# Mutating an antibody Fv against tick salivary cystatin-L

The target is salivary cystatin-L from Ixodes scapularis: TGVFGGYSERANHQANPEFLNLAHYATSTWSAQQPGKTHFDTVAEVVKVETQVVAGTNYRLTLKVAESTCELTSTYNKDTCLPKADAAHRTCTTVVFENLQGDKSVSPFECEAA

The starting Fv, with its heavy chain (HC) and light chain (LC) each numbered sequentially: VH: EVQLVQSGAEVKKPGESLKISCKGSGYRFANYFIGWVRQMPGKGLEWMGIIFPKFGDTRYSPSFQGQVTISADKSISTAYLQWSSLKASDTAMYYCARTMLITRKNVWIDYWGQGTLVTVSS VL: QSVLTQPPSVSGAPGQRVTISCTGSSSNIGGGASVHWYQQLPGTAPKLLIYGNNKRASGVPDRFSGSKSGTSASLAITGLQSEDEADYYCQSLDLSTDRLVFGGGTKLTVL

In silico complex, binder last:
């Protein structure tokens, strides 16, 4: 796969806890900003991680997400904010950009219809 | 201030191994590509290959694939160029090169190390 | 032979203008890859001079300029000074192999 300017899939992404942390950051952050939400969404599975290095790093994440048990009035915690028992799971794609200074921004989630 | 500081000159015999280093400072080392460039005595610049330290991804010029190993230890902000068995034809100046990428088609070197002279002779 | 072709040498008198060409192909410059220029003073490491075809690196005087057209690029130096005596290299990306490629270098002599 190309090193310059293209996305590269991260083999064995599940062995890198930084990708899981990033997925939870993106999901909790984006869901908390959506109109009408009362609970954070959470990550049920990190399906795929792709990276692109462009004066910083784009992380293209393919995730299974679900509404969590944690209300937006609480502090998100990936270990306790579990999927609600009857929550529908959706496969979504997002991009998180980490600039050269380490600041992160989360793009809109694009999800499959339920 | 961004600096790339390379290890000192080496005098080696054919068949010996060698690992030279390039330490980056003044920036977030893991976030930038580090390349290696060879300059044989009296000759031009030759791109050898590159590493992205955060993920360890490497790419080699075809002329150098299998001839050298490029690696990095991001915990000490250092990139390496390594030979398992030197040849006299490896005698050259070797530069490390912080490499910038804006788009796939816009890739350049913004900072160079001072160079490491490697002399291989019997 | 280098992928990018530069004249082996150029010369000029102090105060004059010189240009250094860099000719590639459709697999690099002609395919849209940017051209960058490095100056290597005698006995020193190269340093960035021009990037992104025409942008000067920090601290580079405006008498240095770059341009790109078709499959070729050019570095221009006006107001030539004795300290400009150096080797100059162009660099681009080979789009077919995703590798950096250099020109063969041009020795500038100031007469």
């Amino acid at each position: 796969t190309g090193v310059f300017g293209g996305y590269s899939e991260r083999a064995n992404h599940q062995a890198n806890p930084e990708f899981l942390n990033l997925a939870h950051y993106a999901t909790s952050t984006w869901s908390a900003q959506q109109p009408g939400k009362t609970h954070f969404d959470t990550v049920a599975e990190v399906v795929k991680v792709e990276t692109q290095v462009v004066a910083g790093t784009n992380y293209r994440l393919t995730l299974k997400v679900a509404e969590s048990t944690c209300e937006l009035t609480s502090t998100y915690n990936k270990d306790t904010c579990l999927p609600k028992a009857d929550a529908a799971h959706r496969t979504c794609t997002t991009v998180v950009f980490e600039n050269l200074q380490g600041d992160k921004s989360v793009s809109p989630f694009e999800c499959e219809a339920a | 201030e961004v600096q790339l500081v390379q290890s000192g000159a080496e005098v080696k015999k054919p068949g010996e191994s060698l690992k030279i280093s390039c330490k980056g400072s003044g920036y977030r080392f893991a976030n930038y590509f580090i390349g290696w460039v060879r300059q044989m005595p009296g000759k031009g610049l030759e791109w050898m290959g590159i590493i992205f330290p955060k993920f360890g991804d490497t790419r080699y010029s075809p002329s150098f694939q299998g001839q050298v190993t490029i690696s990095a230890d991001k915990s000490i902000s250092t990139a390496y160029l390594q030979w398992s068995s030197l040849k006299a034809s490896d005698t050259a100046m070797y530069y490390c090169a912080r490499t910038m990428l804006i788009t796939r088609k816009n890739v350049w070197i913004d900072y160079w190390g001072q160079g490491t002279l490697v002399t291989v002779s019997s | 032979q280098s992928v990018l072709t530069q004249p082996p040498s150029v010369s000029g008198a102090p105060g004059q203008r010189v240009t250094i060409s860099c000719t590639g192909s459709s697999s690099n410059i002609g395919g849209g890859a940017s051209v960058h220029w490095y100056q290597q003073l005698p006995g020193t490491a190269p340093k960035l001079l021009i990037y992104g075809n025409n942008k000067r690196a920090s601290g580079v005087p405006d008498r240095f300029s770059g341009s790109k057209s078709g499959t070729s690029a050019s570095l221009a130096i006006t107001g030539l000074q004795s300290e400009d005596e150096a080797d100059y290299y162009c660099q681009s990306l080979d789009l077919s192999t995703d590798r950096l490629v250099f020109g063969g270098g041009t020795k500038l002599t100031v007469l």

All structures and binding outcomes here are computed, and none is an experimental measurement.

## HC Phe33Met, Ile102Trp and Arg104Leu

Q: HC Phe33 rests against target Val3 and Val53, HC Ile102 grazes target Val54 and Ala55, and HC Arg104 lies on target Gly5. What happens with Phe33Met, Ile102Trp and Arg104Leu together?

A: Predicted affinity falls, so the starting Fv remains the parent sequence, which changes only when a variant improves on it. Met33 trades target Val3 for Phe4, Trp102 meets target Ala55, and Leu104 stays on target Gly5. Losing the ring at HC 33 may matter, but the effects cannot be separated.

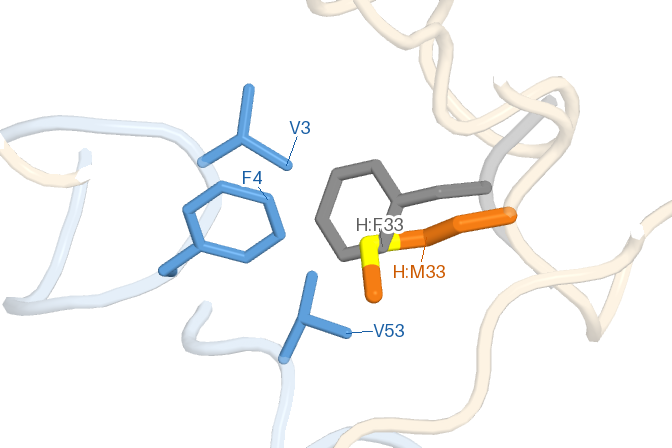
HC Phe33Met beside target Val3, Phe4 and Val53, with the old side chain gray, the new one orange and target residues blue. Only one of the repeated predictions is pictured each time, with dashes for its possible hydrogen bonds; the text follows the consensus of the predictions, so the two can differ.

## HC Arg28Glu and Asp57Tyr

Q: HC Arg28 lies against target Gln101 and hydrogen-bonds to its backbone, while HC Asp57 forms a salt bridge with target Arg10. How do Arg28Glu and Asp57Tyr fare?

A: They are expected to reduce affinity sharply. The complex cannot be modelled reliably, so the new contacts are unknown. Either the charge reversal or the removal of the acid could be responsible.

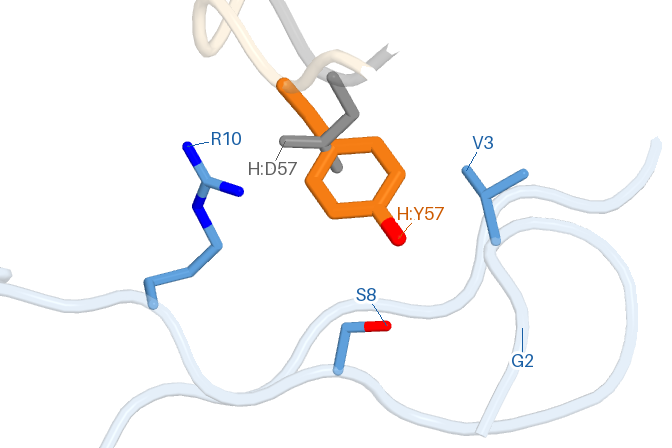
HC Asp57Tyr with target Gly2, Val3, Ser8 and Arg10.

## HC Leu101Phe

Q: In CDR-H3, HC Leu101 touches target Phe4, Gly5 and Val54 and shares a backbone hydrogen bond with target Ala55. What does the larger side chain of Leu101Phe do?

A: Predicted affinity is essentially unchanged. The new residue keeps those interactions and adds target Val53, while HC Phe55 loses contact with target Arg10. Extra bulk here seems tolerated but unrewarded.

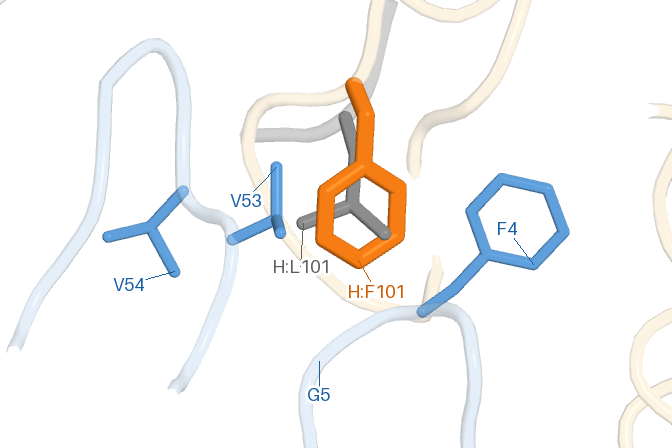
HC Leu101Phe with target Phe4, Gly5, Val53 and Val54.

## HC Asp57Tyr

Q: What if HC Asp57Tyr comes alone, replacing the CDR-H2 acid that pairs with target Arg10?

A: It is strongly disfavored by the calculation, again with no dependable bound structure. This mutation is therefore enough for a large predicted loss without HC Arg28Glu. A bulky, neutral tyrosine probably cannot stand in for a short carboxylate facing a positive charge.

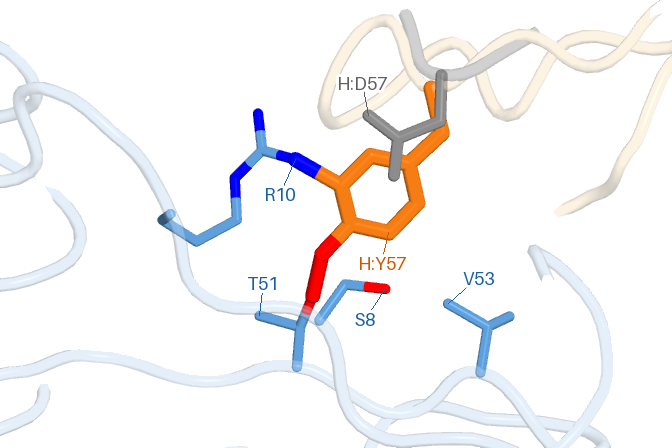
HC Asp57Tyr with target Ser8, Arg10, Thr51 and Val53.

## HC Leu101Ala and Arg104Gly

Q: HC Leu101 covers target Phe4, Gly5 and Val54, and HC Arg104 also meets that glycine. What follows from trimming both with Leu101Ala and Arg104Gly?

A: The pair is computed to be roughly neutral. Ala101 loses the packing but keeps the backbone bond to target Ala55, and Gly104 only skims the target. LC Asp98 gains hydrogen bonds to the backbone of target Val3 and Phe4, which may compensate.

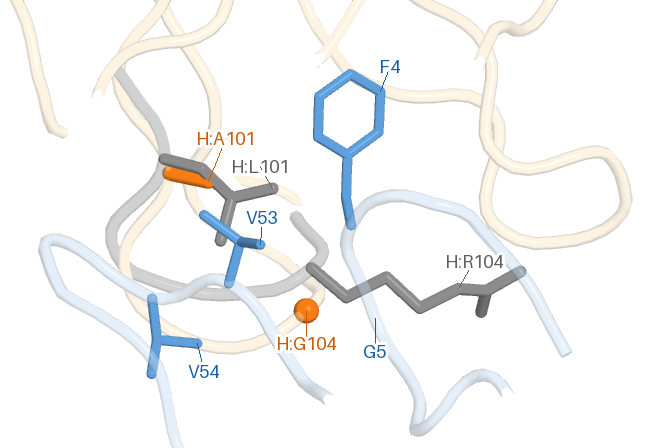
HC Leu101Ala and Arg104Gly with target Phe4, Gly5, Val53 and Val54.

## HC Tyr32Phe

Q: HC Tyr32, in CDR-H1, leans on target Leu100. What happens when Tyr32Phe removes its hydroxyl?

A: Predicted binding holds steady. Phe32 meets the same leucine, suggesting that the ring supplies this contact and the hydroxyl is dispensable.

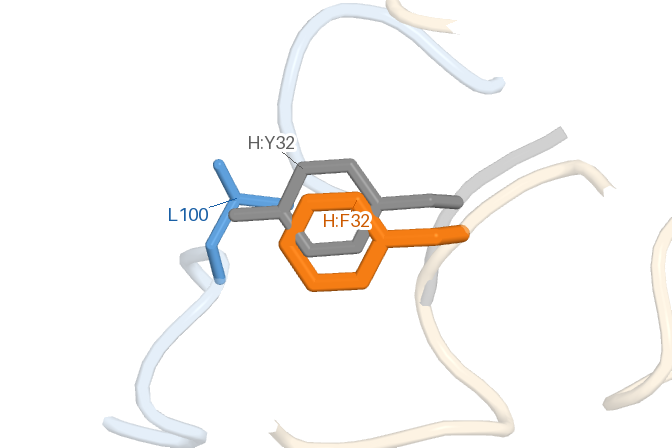
HC Tyr32Phe with target Leu100.

## HC Ile102Ala and Arg104Gln

Q: HC Ile102 brushes target Val54 and Ala55, and HC Arg104 rests on target Gly5. How do Ile102Ala and Arg104Gln compare with the parent sequence?

A: The calculation finds little difference. Ala102 remains marginal and Gln104 still reaches target Gly5, so neither the isoleucine's bulk nor the arginine's charge appears essential.

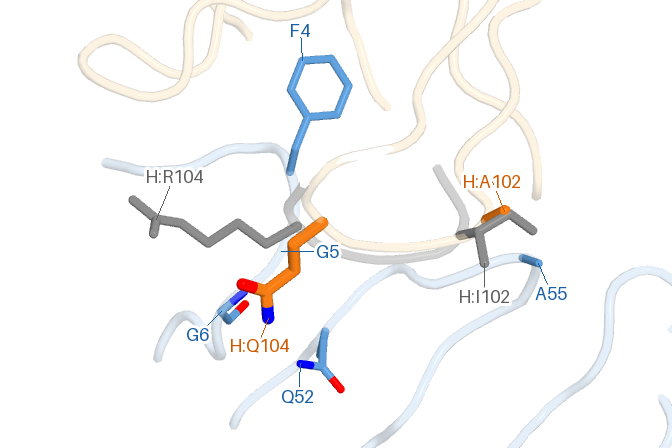
HC Ile102Ala and Arg104Gln with target Phe4, Gly5 and Ala55.

## HC Arg59Phe and LC Asp98Tyr

Q: HC Arg59 hydrogen-bonds to the backbone of target Thr1 and contacts target Val3, while LC Asp98 grazes target Gly2 and Phe4. What do HC Arg59Phe and LC Asp98Tyr bring?

A: They are predicted to diminish binding. Phe59 contacts target Val3 and Phe4 without the hydrogen bond, and Tyr98 hardly engages. HC Phe33 loses target Val3 and LC Leu93 loses target Phe4, so the rings may disturb the fit of the target's N-terminus.

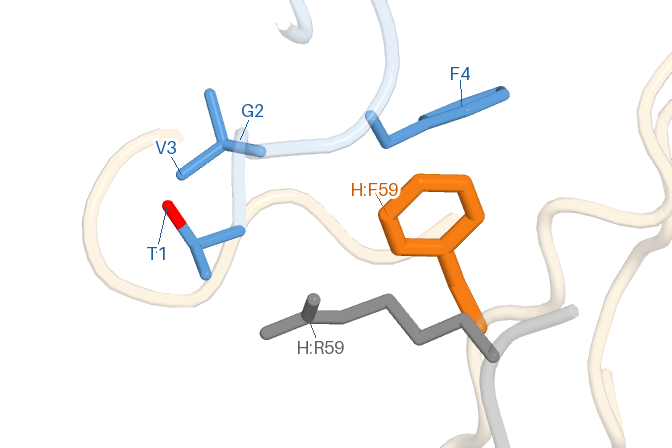
HC Arg59Phe with target Thr1, Gly2, Val3 and Phe4.

## HC Phe52Tyr, HC Trp108Tyr and LC Arg99Asn

Q: HC Phe52 sits against target Val53, whereas HC Trp108 and LC Arg99 make no lasting target contact. What comes of Phe52Tyr, Trp108Tyr and Arg99Asn?

A: The combination is computed to be unfavorable. Tyr52 keeps its contact and the other two stay off the target, but HC Arg28 and Asn31 lose their hydrogen bonds to the target backbone. The contacts do not reveal which mutation is responsible.

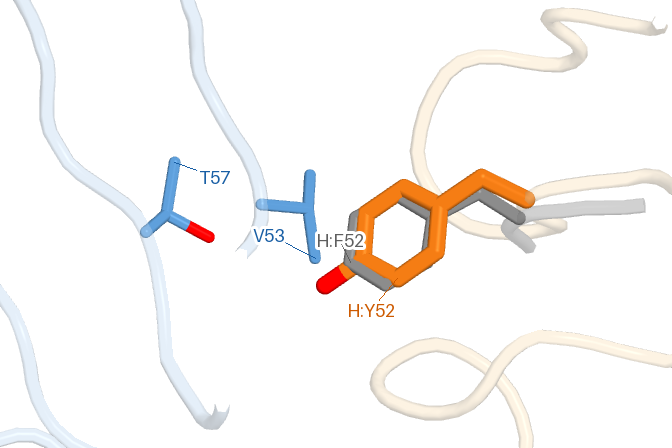
HC Phe52Tyr with target Val53 and Thr57.

## LC Asp98Leu

Q: LC Asp98, in CDR-L3, only brushes target Gly2 and Phe4. What does making it hydrophobic with Asp98Leu do?

A: Expected affinity stays about level. The leucine just skims target Val3 and Phe4, probably burying too little surface to help.

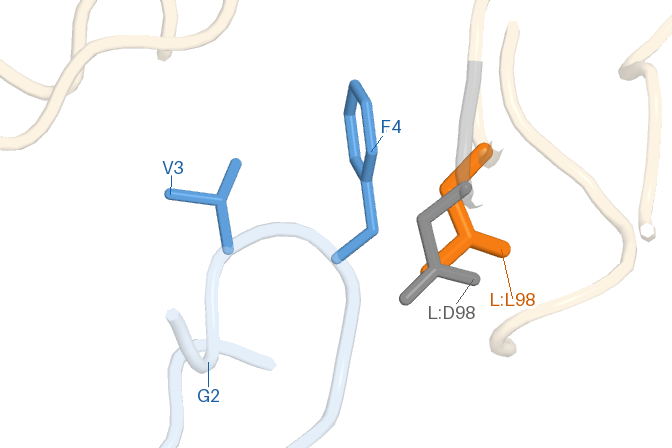
LC Asp98Leu with target Gly2, Val3 and Phe4.

## HC Arg28Tyr, HC Asp57Trp and LC Leu93Ile

Q: HC Arg28 engages target Gln101, HC Asp57 pairs with target Arg10, and LC Leu93 touches target Phe4. How do Arg28Tyr, Asp57Trp and Leu93Ile fare?

A: Predicted affinity falls steeply, and no trustworthy binding arrangement emerges. Losing the acid at HC 57 is the likeliest cause, given the result for Asp57Tyr alone.

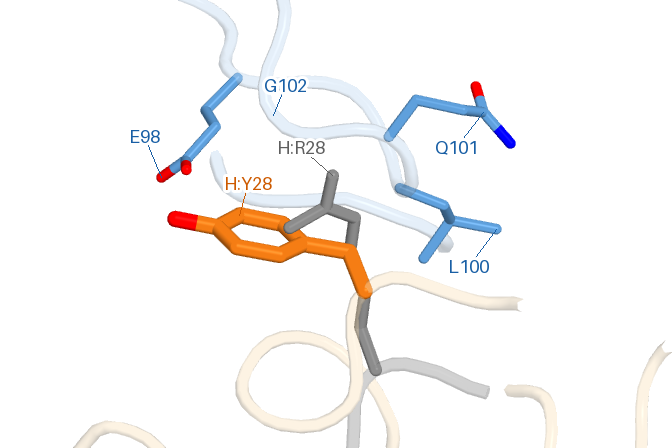
HC Arg28Tyr with target Glu98, Leu100, Gln101 and Gly102.

## HC Lys54Tyr and LC Asp98Ile

Q: HC Lys54 forms a salt bridge with target Glu98, and LC Asp98 lightly touches target Gly2 and Phe4. What happens with Lys54Tyr and Asp98Ile?

A: This variant is predicted to diminish binding greatly, and its contacts are too uncertain to describe. Since LC 98 tolerates leucine, suspicion falls on HC Lys54Tyr, through lost charge, added bulk or both.

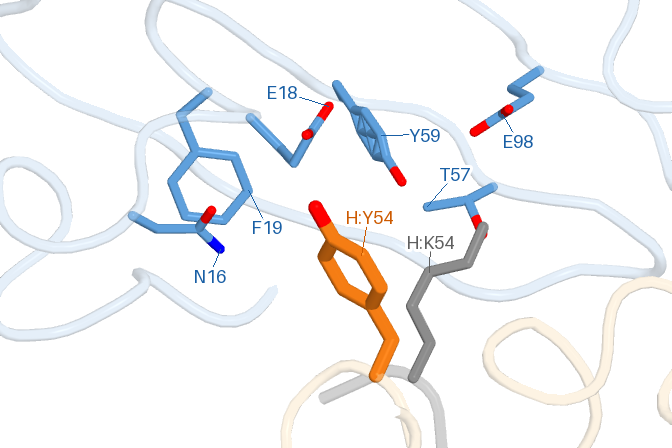
HC Lys54Tyr with target Glu18, Phe19, Tyr59 and Glu98.

## HC Leu101Ala and LC Arg99Lys

Q: HC Leu101 contacts target Phe4, Gly5, Val54 and Ala55, while LC Arg99 has no stable target partner. What do Leu101Ala and Arg99Lys do together?

A: Computed affinity scarcely moves. Ala101 retains target Phe4 and the backbone bond to target Ala55, and Lys99 stays unengaged. The bridge from HC Lys54 to target Glu98 also disappears, so that pairing may not be indispensable.

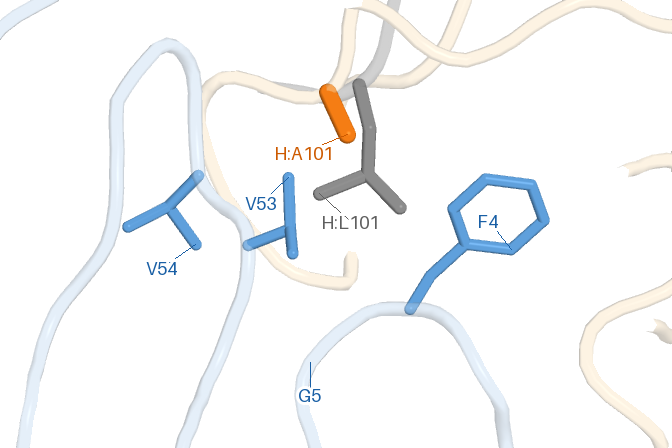
HC Leu101Ala with target Phe4, Gly5, Val53 and Val54.

## HC Leu101Val

Q: What about HC Leu101Val, which puts a shorter, beta-branched side chain where leucine meets target Phe4, Gly5 and Val54?

A: Predicted affinity rises, and this variant becomes the parent sequence. Val101 keeps only target Phe4 and the backbone bond to target Ala55, so added contacts do not explain the gain. Valine favors an extended backbone and may support that bond better than leucine, phenylalanine or alanine.

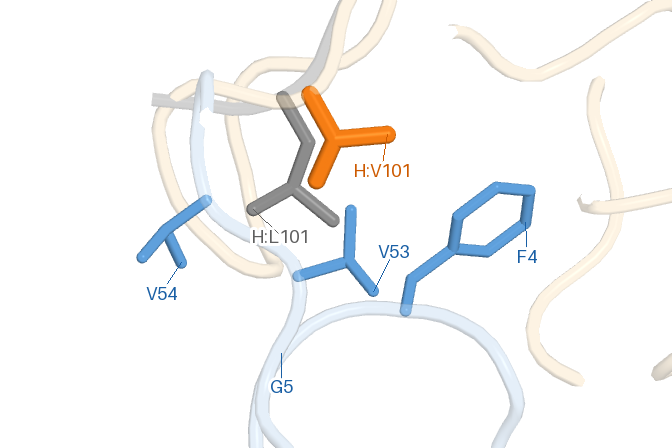
HC Leu101Val with target Phe4, Gly5, Val53 and Val54.

## HC Arg28Tyr, HC Asn31Leu and LC Leu93Met

Q: HC Arg28 and Asn31 hydrogen-bond to the backbone of target Gln101 and Leu100, respectively, and LC Leu93 touches target Phe4. What follows from Arg28Tyr, Asn31Leu and Leu93Met?

A: The set is expected to enhance affinity, and all three enter the parent sequence. Both hydrogen bonds go, but Tyr28 lies against target Gln101, Leu31 against target Glu98 and Leu100, and Met93 against target Phe4. HC Lys54 gains a salt bridge to target Glu18 and a hydrogen bond to target Tyr59. Nonpolar packing may suit the loop around target Leu100, though this variant isolates no single mutation.

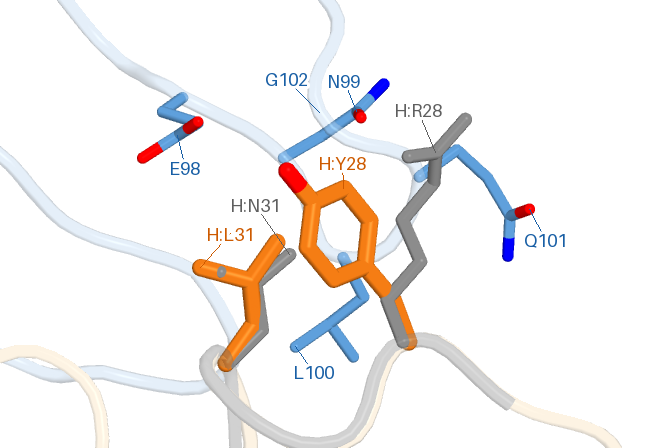
HC Arg28Tyr and Asn31Leu with target Glu98, Leu100, Gln101 and Gly102.

## HC Tyr32Trp and Thr103Ser

Q: HC Tyr32 rests on target Leu100, and HC Thr103 has no persistent target contact. How do Tyr32Trp and Thr103Ser fare?

A: They are predicted to boost binding, and both are carried forward. Trp32 stays on target Leu100 and Ser103 remains unengaged, while HC Met100 gains target Ala55 and LC Leu100 regains target Phe4. The broader ring plausibly covers the target leucine better, although serine could act indirectly through CDR-H3.

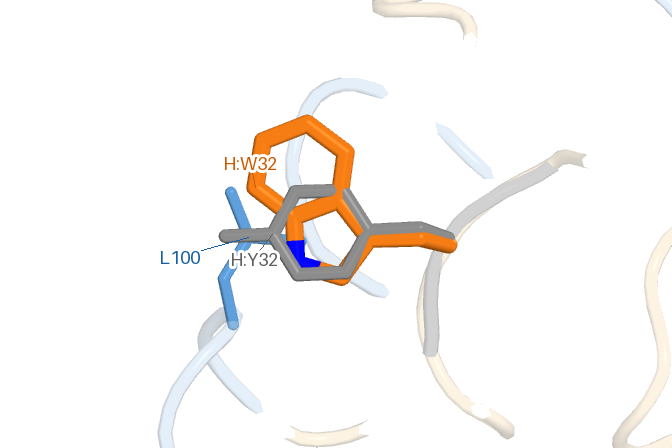
HC Tyr32Trp with target Leu100.

## HC Leu31Lys

Q: HC Leu31 lies against target Glu98 and Leu100. What happens when Leu31Lys places a positive charge there?

A: The mutation is disfavored by the calculation and is not kept. Lys31 forms a salt bridge with target Glu98 but leaves target Leu100. HC Lys54 loses its own bridge to that glutamate, and HC Tyr28 loses target Gln101 and Gly102. The new charge pair apparently just replaces an existing one, at the cost of packing.

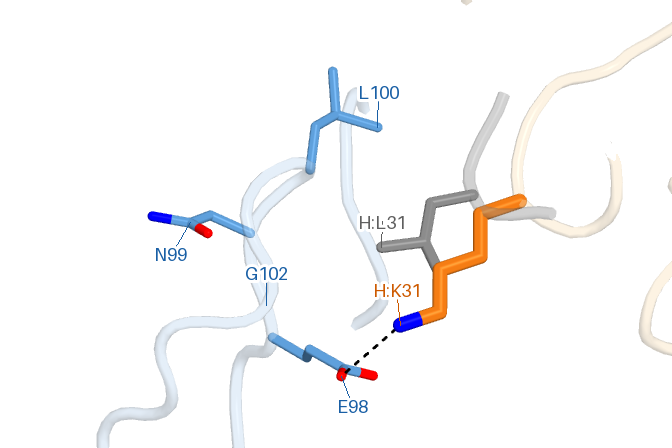
HC Leu31Lys with target Glu98, Asn99, Leu100 and Gly102.

## What this target wants from a binder

The best design carries HC Arg28Tyr, Asn31Leu, Tyr32Trp, Leu101Val and Thr103Ser, plus LC Leu93Met. Its predicted binding is far better than that of the starting Fv, and its interface is modelled with confidence.

Its sequence: VH: EVQLVQSGAEVKKPGESLKISCKGSGYYFALWFIGWVRQMPGKGLEWMGIIFPKFGDTRYSPSFQGQVTISADKSISTAYLQWSSLKASDTAMYYCARTMVISRKNVWIDYWGQGTLVTVSS VL: QSVLTQPPSVSGAPGQRVTISCTGSSSNIGGGASVHWYQQLPGTAPKLLIYGNNKRASGVPDRFSGSKSGTSASLAITGLQSEDEADYYCQSMDLSTDRLVFGGGTKLTVL

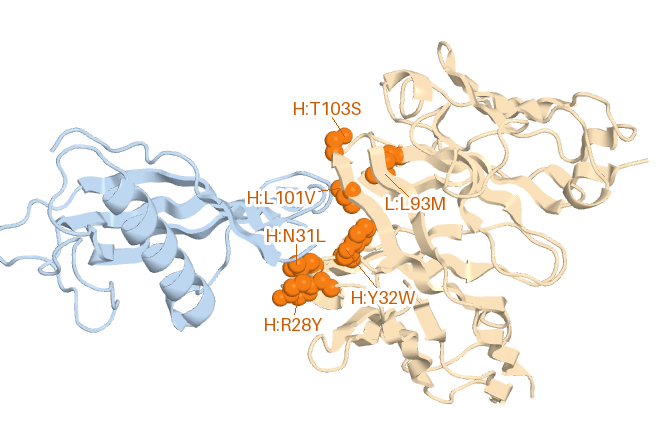
The whole final complex, with the target pale blue, the binder pale orange and mutated side chains as orange spheres.

The predictions favor a hydrophobic cradle for target Phe4, built from HC Trp47, Ile50, Val101 and Val107 with LC Met93 and Leu100. At HC 101 they prefer compact valine, with its backbone bonded to target Ala55. Aromatic HC Phe33 and Phe52 cover target Val53, and HC Phe55 meets target Arg10, Phe19, Thr51 and Tyr59.

For the target stretch from Glu98 to Gly102, they favor aromatics at HC 28 and 32 combined with leucine at HC 31. The preferred charges lie in CDR-H2: HC Asp57 facing target Arg10 and, less certainly, HC Lys54 facing target Glu18 and Glu98.

The calculations argue against an aromatic at HC 57 or lysine at HC 31. From combined mutations only, they also caution against tyrosine at HC 54, methionine at HC 33, and aromatics together at HC 59 and LC 98. An added contact or salt bridge does not by itself raise predicted affinity, so weigh each against what it displaces.